# Mutating a nanobody against a Sebaldella CTA2 subfamily 1 protein

The target was a CTA2 subfamily 1 protein from Sebaldella, possibly a single domain of it. Its binding site combined helical surface with neighbouring strands and loops.

Target sequence: MLENIKSKKITGKKIRTNNNKIDEIISLWKEVPTLGLSGDIYAVYYNYESDFNGDFDFLIGSENSALKDFADIKEGKYMIWTADSQDAVGSAWQKIWNTELDRAYESDFEVYSQDGSIKIFIGIK

Starting nanobody: QVQLQESGGGLVQAGGSLRLSCAASGSSENPNSMGWYRQAPGKQREFVAISKEDSTDYAGSVKGRFTISRDNAKNTVYLQMNSLEPEDTAVYYCNVWKNAKAYWGQGTQVTVSA

This is the structural model for those sequences.
Amino acid sequence: MLENIKSKKITGKKIRTNNNKIDEIISLWKEVPTLGLSGDIYAVYYNYESDFNGDFDFLIGSENSALKDFADIKEGKYMIWTADSQDAVGSAWQKIWNTELDRAYESDFEVYSQDGSIKIFIGIK
Amino acid sequence: QVQLQESGGGLVQAGGSLRLSCAASGSSENPNSMGWYRQAPGKQREFVAISKEDSTDYAGSVKGRFTISRDNAKNTVYLQMNSLEPEDTAVYYCNVWKNAKAYWGQGTQVTVSA
């Protein structure tokens, strides 16, 4: 499903990582309960070195946190996937990587909503 | 709303053991994960152990000494703490993660004397 998304600033905790260092991503998620976040939780992939094979910044945060690190979700077109549960997010990414998309590689993000829904937003040219 | 009650803390000599437990109440829904964090005086609250549906994980400093276990029928998580060291002294907090929200207990004090 395609949507136009307005720009949005997310504050949280950031690491620099890549898709071959999944343990670093898992470790950041272990810290998340201690960050004092409220509302919907965003996991943002941005500042890509190249494509999904390269390094990127990864931030977990919310719209209204007092944390120092930030990610700017860029205004633009996004293709949206839904994950049925937190355990299904990995398989949703596998589908994304196997789909031919004209990806922008500016900002991509996951939204974990208070109602339990999980959506993945992939920026498109 | 989930409510969490920790128990099992106390004073123990170095080398000793304690078992913490935490029961979730107020909702009978299965949480996404249950776990333990701790906070020593003057430090930030830190990860200790987590039990997810299919896996467990531990902070490096407790690996091999602490064991997390979970009874889903009782919505209860346990932390068996063996070979305790003075550096393990902290308030231990039960944590539940459900629907993008962290729930915390009030904490139970663990004090390990030299």
């Amino acid at each position: 499903m395609l949507e136009n998304i307005k720009s949005k600033k997310i504050t949280g905790k950031k690491i620099r990582t890549n898709n071959n260092k999944i343990d670093e991503i898992i470790s950041l998620w272990k810290e998340v309960p201690t960050l004092g976040l409220s509302g919907d939780i965003y996991a943002v992939y941005y500042n890509y070195e190249s494509d999904f094979n390269g390094d990127f910044d990864f931030l977990i945060g919310s719209e209204n946190s007092a944390l120092k690190d930030f990610a700017d979700i860029k205004e633009g077109k996004y293709m949206i996937w839904t994950a049925d549960s937190q355990d299904a997010v990995g398989s949703a990414w596998q589908k994304i990587w196997n789909t031919e998309l004209d990806r922008a590689y500016e900002s991509d993000f996951e939204v974990y909503s208070q109602d339990g829904s999980i959506k993945i937003f992939i920026g498109i040219k | 709303q989930v409510q969490l009650q920790e128990s099992g803390g106390g004073l123990v000599q170095a080398g000793g053991s304690l078992r913490l437990s935490c029961a979730a109440s107020g909702s009978s829904e299965n949480p996404n994960s249950m776990g333990w964090y701790r906070q020593a005086p003057g430090k930030q609250r830190e990860f200790v152990a987590i039990s997810k549906e299919d896996s467990t994980d531990y902070a490096g400093s407790v690996k091999g000494r602490f064991t997390i276990s979970r009874d889903n029928a009782k919505n209860t998580v346990y932390l068996q703490m063996n070979s305790l060291e003075p550096e393990d002294t902290a308030v231990y907090y039960c944590n539940v993660w459900k629907n993008a929200k962290a729930y915390w207990g009030q904490g139970t004090q663990v004090t390990v004397s030299a």

None of these binders was made or assayed, so all structures and binding effects are predictions. Numbering is sequential along each chain, and residues are the nanobody's unless assigned to the target.

Initially, Tyr37, Trp97, Ala102 and Trp104 gathered around target Pro33, while Phe47 and Asp57 met target Lys30. Each candidate was built from the best design so far, the parent sequence.

## Trp97Leu, Lys98Val, Ala102Asn

Given leucine in place of Trp97, valine in place of Lys98 and asparagine in place of Ala102, the candidate was expected to bind far less well than the parent sequence. Trp97 and Ala102 had covered target Pro33, but no reliable complex emerged to show which mutation mattered.

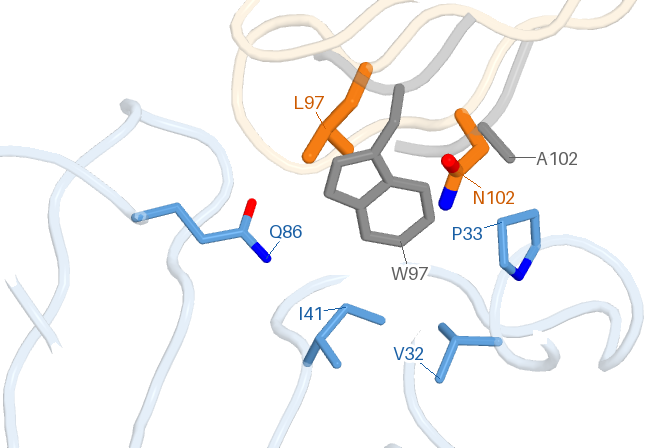
Trp97Leu and Ala102Asn near target Val32 and Pro33, with old side chains gray, new ones orange and target residues blue. The close-ups each come from a single predicted structure, whose polar contacts are dashed; a bond that most other predictions lack is treated as absent in the text.

## Lys52Phe, Trp97Leu, Lys101Arg

With phenylalanine in place of Lys52, leucine in place of Trp97 and arginine in place of Lys101, the candidate ranked higher for predicted binding and became the parent sequence. Lys52 had lacked a stable partner, whereas Phe52 lay against target Ile26, Trp29 and Lys30, a helical patch offering nonpolar surface to a ring. Lys101 had only grazed target Gln114, but Arg101, with its several donors, hydrogen-bonded to the target backbone at Gly39, Tyr112 and Ser113.

Leu97 kept contact with target Val32. The pose shifted, exchanging Asp57's salt bridge to target Lys30 for a hydrogen bond from Ser55. Either new anchor might explain the gain.

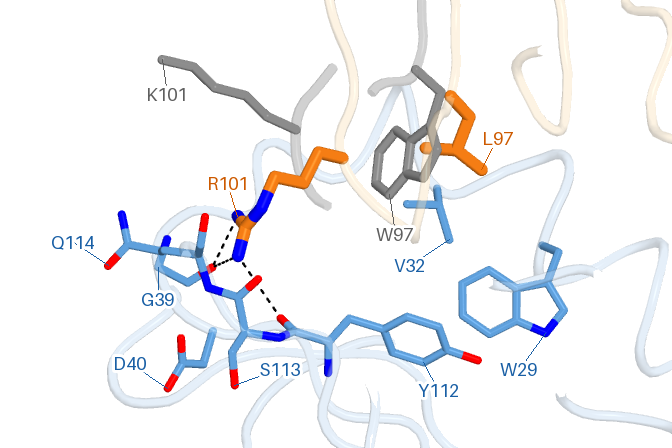
Lys101Arg and Trp97Leu with target Val32, Gly39, Tyr112 and Ser113.

## Asn32Asp, Thr56Glu

With aspartate in place of Asn32 and glutamate in place of Thr56, predicted affinity fell sharply. Asn32 had hydrogen-bonded to target Asp87, and aspartate, which lacks the amide donor, lost that bond and may have been repelled. Glu56 found no lasting partner.

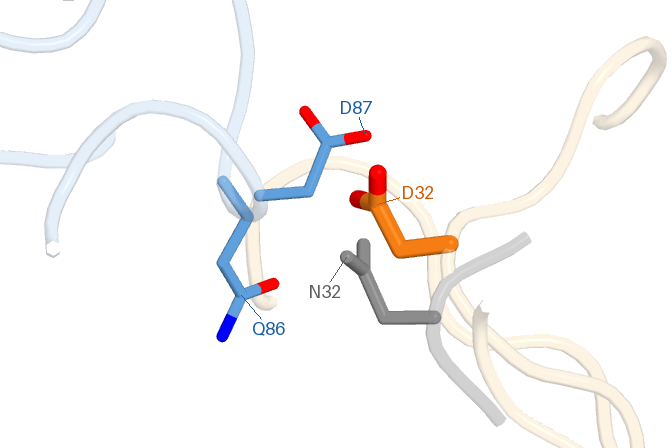
Asn32Asp beside target Gln86 and Asp87.

## Glu29Arg, Asn32Ser, Asp57Gln

Given arginine in place of Glu29, serine in place of Asn32 and glutamine in place of Asp57, binding was expected to fall well short of the parent sequence. Ser32 bonded to target Gln86 instead of Asp87, Gln57 reached target Ser27, and Arg29 stayed unengaged. Leu97 left target Val32, but these exchanges do not readily explain so large a loss.

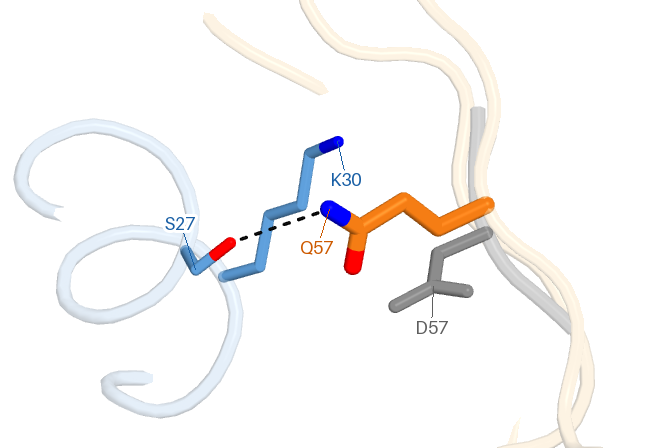
Asp57Gln with target Ser27 and Lys30.

## Asn32Asp, Asn95Tyr

With aspartate in place of Asn32 and tyrosine in place of Asn95, the candidate ranked far lower for predicted binding. It could not be placed reliably. Acid near target Asp87 was again a suspect, as was extra bulk where Asn95 had touched target Pro33.

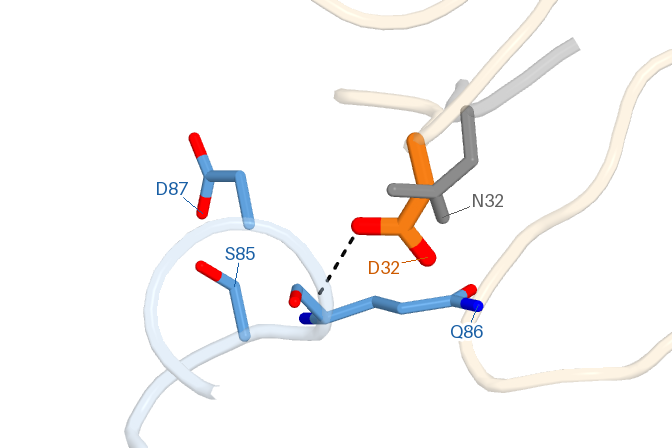
Asn32Asp near target Ser85, Gln86 and Asp87.

## Asn32Thr, Ser55Asp

With threonine in place of Asn32 and aspartate in place of Ser55, predicted affinity increased, and both mutations were kept. Ser55's hydrogen bond to target Lys30 became a salt bridge, and Asp57 regained its own. Thr32 bonded to target Gln86 instead of Asp87. Charge pairing plausibly helped, although neither mutation was tried alone.

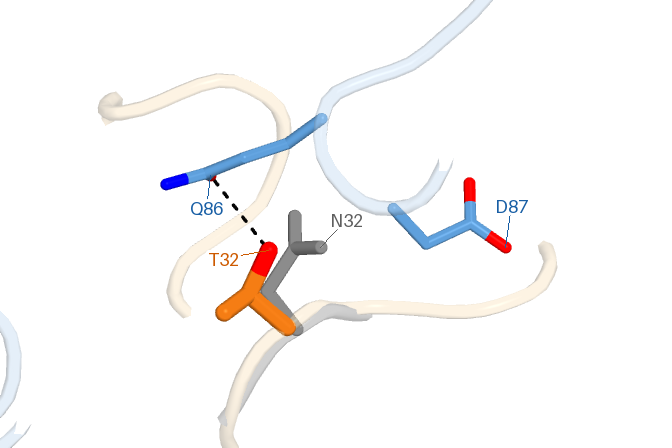
Asn32Thr beside target Gln86 and Asp87.

## Asp57Met, Asn99Asp, Arg101Leu

Given methionine in place of Asp57, aspartate in place of Asn99 and leucine in place of Arg101, binding was expected to lag far behind the parent sequence. No dependable pose emerged. Methionine cannot form a salt bridge with target Lys30, nor can leucine reproduce arginine's bonds to the target backbone.

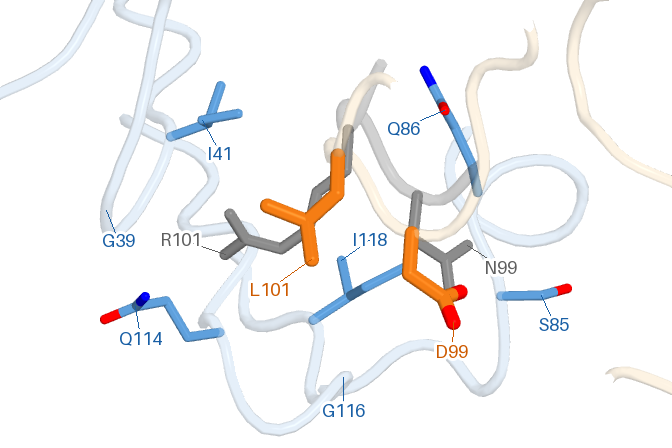
Arg101Leu and Asn99Asp, laid onto the earlier pose, with target Gly39, Gln86 and Gln114.

## Glu53Gln, Asn95Pro, Ala102Ser

With glutamine in place of Glu53, proline in place of Asn95 and serine in place of Ala102, the candidate ranked higher for predicted binding, and all three were carried forward. Glu53 had been unengaged, whereas neutral Gln53 hydrogen-bonded to target Asp87, as Thr32 now did too. Removing a like charge may have helped.

Pro95 and Ser102 still rested on target Pro33, whose backbone gained a hydrogen bond from Trp104. Asp57's salt bridge disappeared, suggesting it was dispensable.

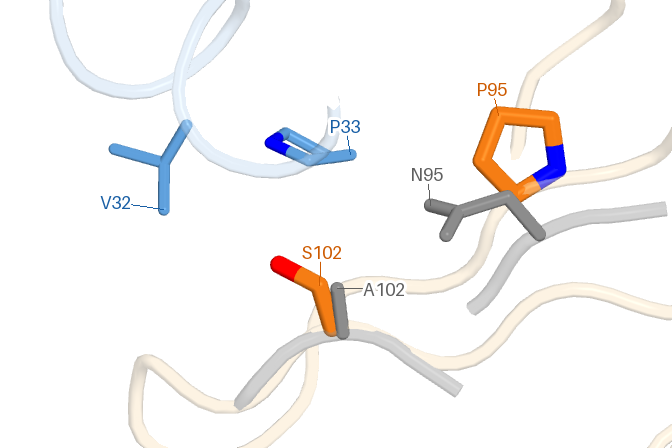
Ala102Ser and Asn95Pro with target Val32 and Pro33.

## Leu97Thr, Arg101Lys

With threonine in place of Leu97 and lysine in place of Arg101, predicted affinity dropped steeply. Lysine kept the charge yet lost all three bonds to the target backbone, suggesting that guanidinium geometry mattered. Position 97 also moved from target Val32 to Pro33, so the blame may be shared.

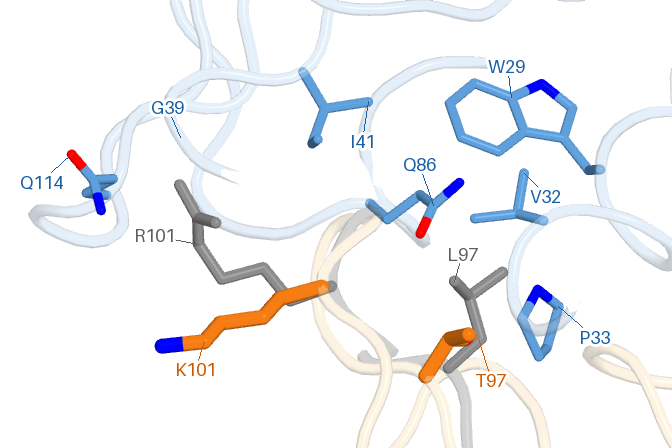
Arg101Lys and Leu97Thr with target Val32, Pro33, Gly39 and Gln114.

## Phe52Trp, Asp55Ser

Given tryptophan in place of Phe52 and serine in place of Asp55, binding was expected to fall short of the parent sequence. Tryptophan covered the same helical patch, but Ser55 lost hold of target Lys30. The missing salt bridge seemed the likelier cause.

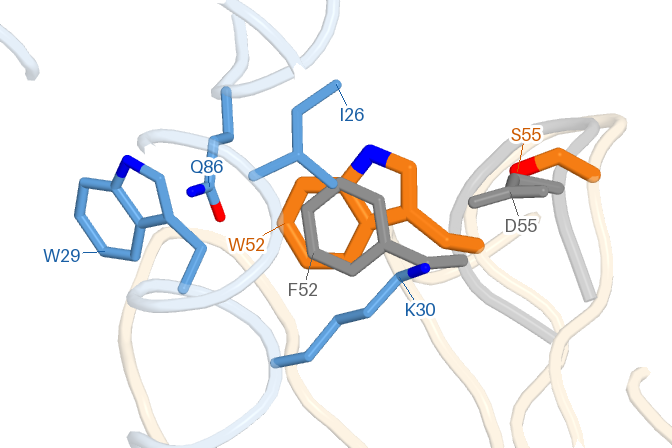
Phe52Trp and Asp55Ser with target Ile26, Trp29 and Lys30.

## Asn99Phe, Ala100Arg, Arg101Asp

With phenylalanine in place of Asn99, arginine in place of Ala100 and aspartate in place of Arg101, the candidate ranked far lower for predicted binding. Ala100 had nestled against target Trp29, Ile41 and Tyr112, probably leaving little room for arginine. The nanobody adopted another pose, with Arg100 and Asp101 merely brushing target Leu37 and Ser38.

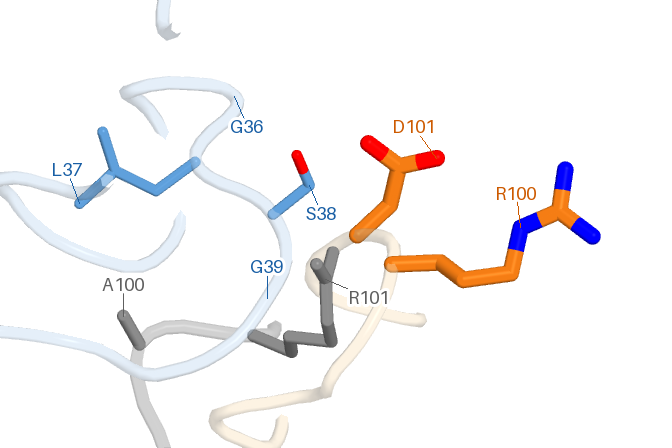
Ala100Arg and Arg101Asp near target Leu37 and Ser38, with the old binder laid onto the new pose.

## Asp57Leu, Asn99Asp, Arg101Lys

With leucine in place of Asp57, aspartate in place of Asn99 and lysine in place of Arg101, predicted affinity decreased greatly. The model gave no trustworthy placement. Asp57 had been marginal, so I suspect the loss of Arg101's network or of Asn99's bond to the backbone of target Gln86.

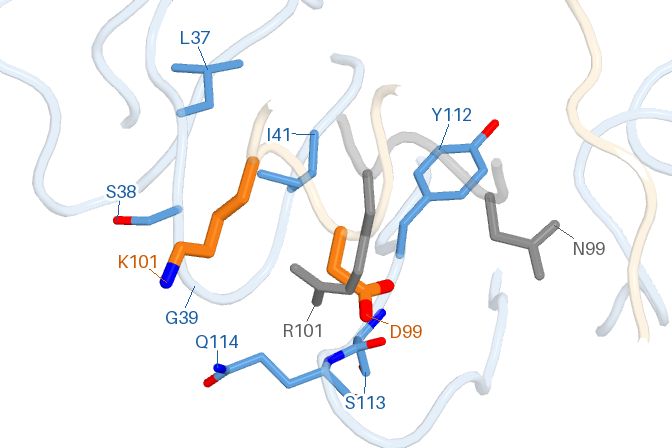
Arg101Lys and Asn99Asp, laid onto the earlier pose, with target Gly39, Tyr112 and Ser113.

## Phe52Val, Asp57Leu, Ser102Gln

Given valine in place of Phe52, leucine in place of Asp57 and glutamine in place of Ser102, binding was expected to trail the parent sequence badly. Valine may be too short to span the helical patch, and glutamine might crowd target Pro33, but the pose was too uncertain to tell.

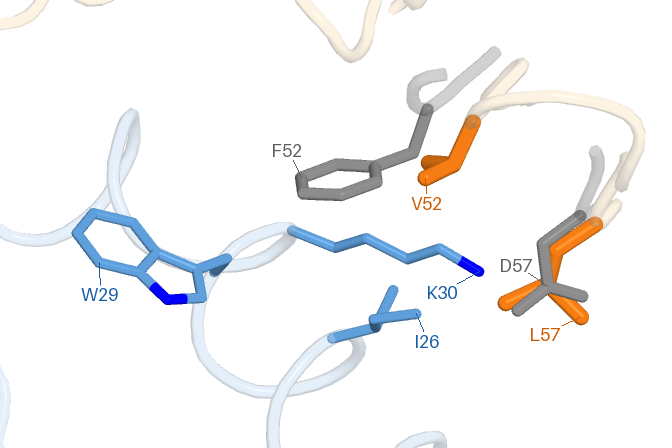
Phe52Val and Asp57Leu, laid onto the earlier pose, with target Ile26, Trp29 and Lys30.

## Asn99Leu, Ser102Pro

With leucine in place of Asn99 and proline in place of Ser102, the candidate ranked far lower for predicted binding. No convincing complex formed. Leucine lacks the amide that had bonded to target Gln86, and proline may have distorted CDR3 beside target Pro33.

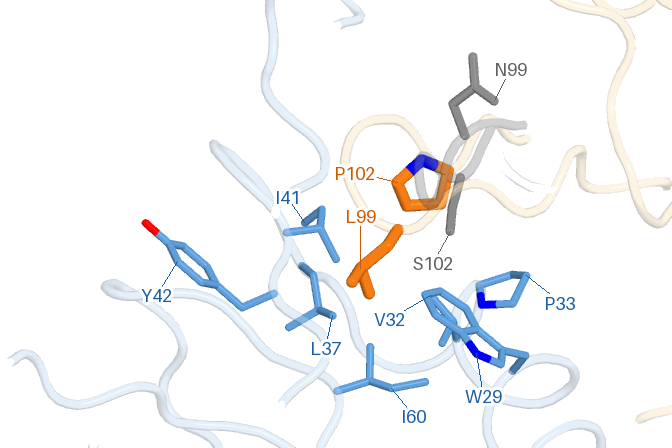
Asn99Leu and Ser102Pro, laid onto the earlier pose, with target Trp29, Pro33 and Ile41.

## Glu29Asp, Ile50Leu, Phe52Val

With aspartate in place of Glu29, leucine in place of Ile50 and valine in place of Phe52, predicted affinity fell heavily. Position 29 was peripheral and Leu50 still touched target Lys30, but Val52 lost the helical patch. Thr32 also parted from target Gln86 and Asp87, so the ring may have steadied neighbouring contacts.

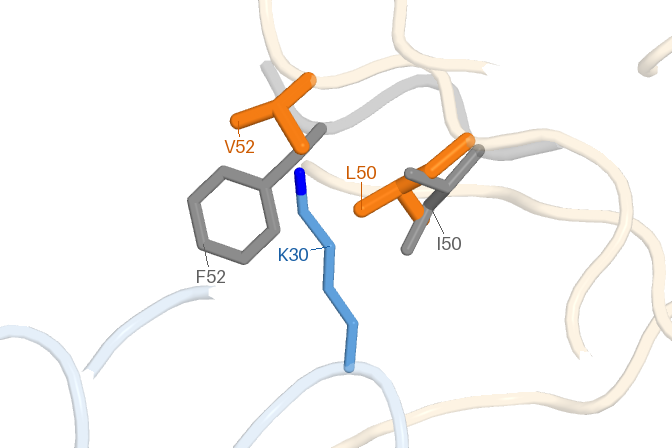
Phe52Val and Ile50Leu near target Lys30, with the old binder laid onto the new pose.

## Phe52Leu, Asp55Thr, Asn99Ser

Given leucine in place of Phe52, threonine in place of Asp55 and serine in place of Asn99, binding was expected to be much weaker. In a different pose, Leu52 met target Trp29 and Gln86, Thr55 left target Lys30, and Ser99 lost the bonds to target Gln86. Three anchors had changed together, obscuring their separate costs.

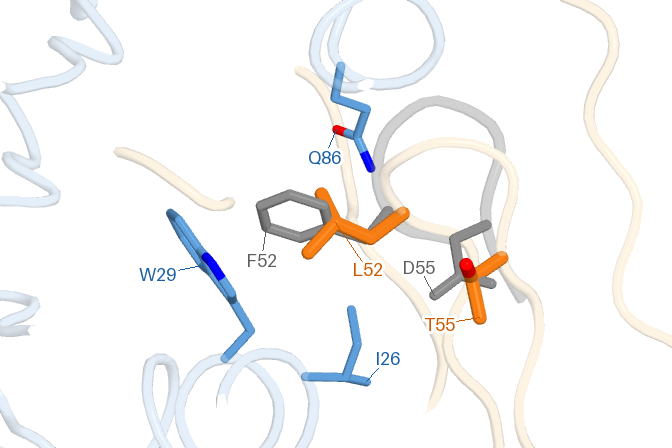
Phe52Leu and Asp55Thr near target Trp29 and Gln86, with the old binder laid onto the new pose.

## Phe52His, Lys98Leu

With histidine in place of Phe52 and leucine in place of Lys98, the candidate ranked below the parent sequence for predicted binding. Histidine retained the helical contacts and position 98 remained marginal, but Thr32 and Gln53 lost their bonds to target Asp87. A smaller, more polar ring may have seated CDR2 less well.

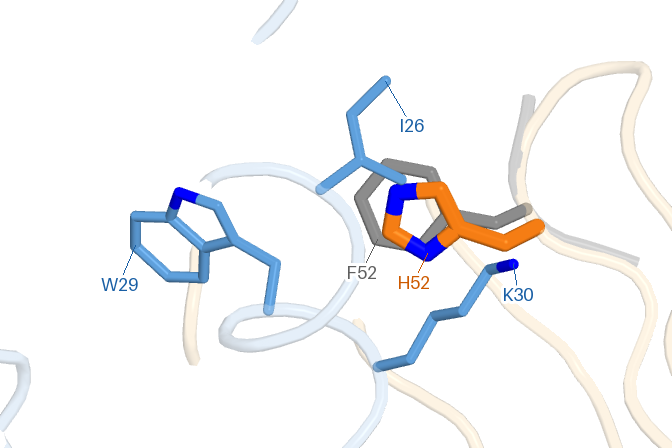
Phe52His with target Ile26, Trp29 and Lys30.

## What the predictions favored

The best design came from the Glu53Gln, Asn95Pro and Ala102Ser candidate, which also inherited Thr32, Phe52, Asp55, Leu97 and Arg101. Its interface was confidently modelled, and its predicted binding far exceeded that of the starting nanobody.

Final sequence: QVQLQESGGGLVQAGGSLRLSCAASGSSENPTSMGWYRQAPGKQREFVAISFQDDTDYAGSVKGRFTISRDNAKNTVYLQMNSLEPEDTAVYYCPVLKNARSYWGQGTQVTVSA

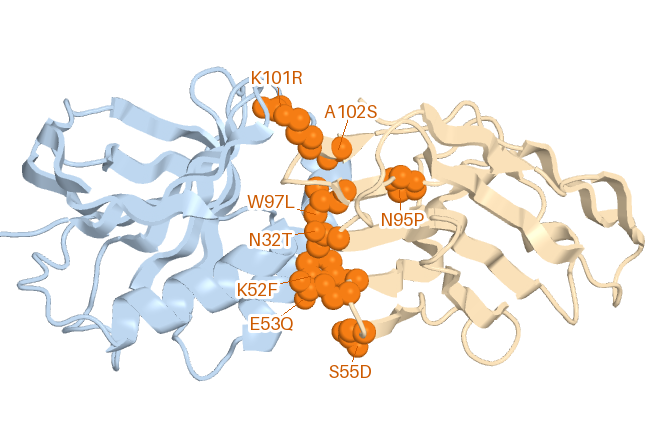
The final complex, with the target pale blue, the binder pale orange and side chains differing from the start as orange spheres.

Because mutations came in groups, individual preferences remain inferences. The predictions favored an aromatic ring at 52, preferably phenylalanine, against target Ile26, Trp29 and Lys30, with aspartate at 55 pairing with that lysine. In CDR3 they favored asparagine at 99 and arginine at 101 for bonding to the target backbone, with a small alanine between them. Neutral hydrogen-bonding side chains at 32 and 53 suited target Gln86 and Asp87, while Pro95, Leu97, Ser102 and Trp104 covered target Val32 and Pro33.

They disfavored candidates with acids near target Asp87, aliphatic side chains at 52, or any replacement tried for Asn99 or Arg101, even lysine for arginine.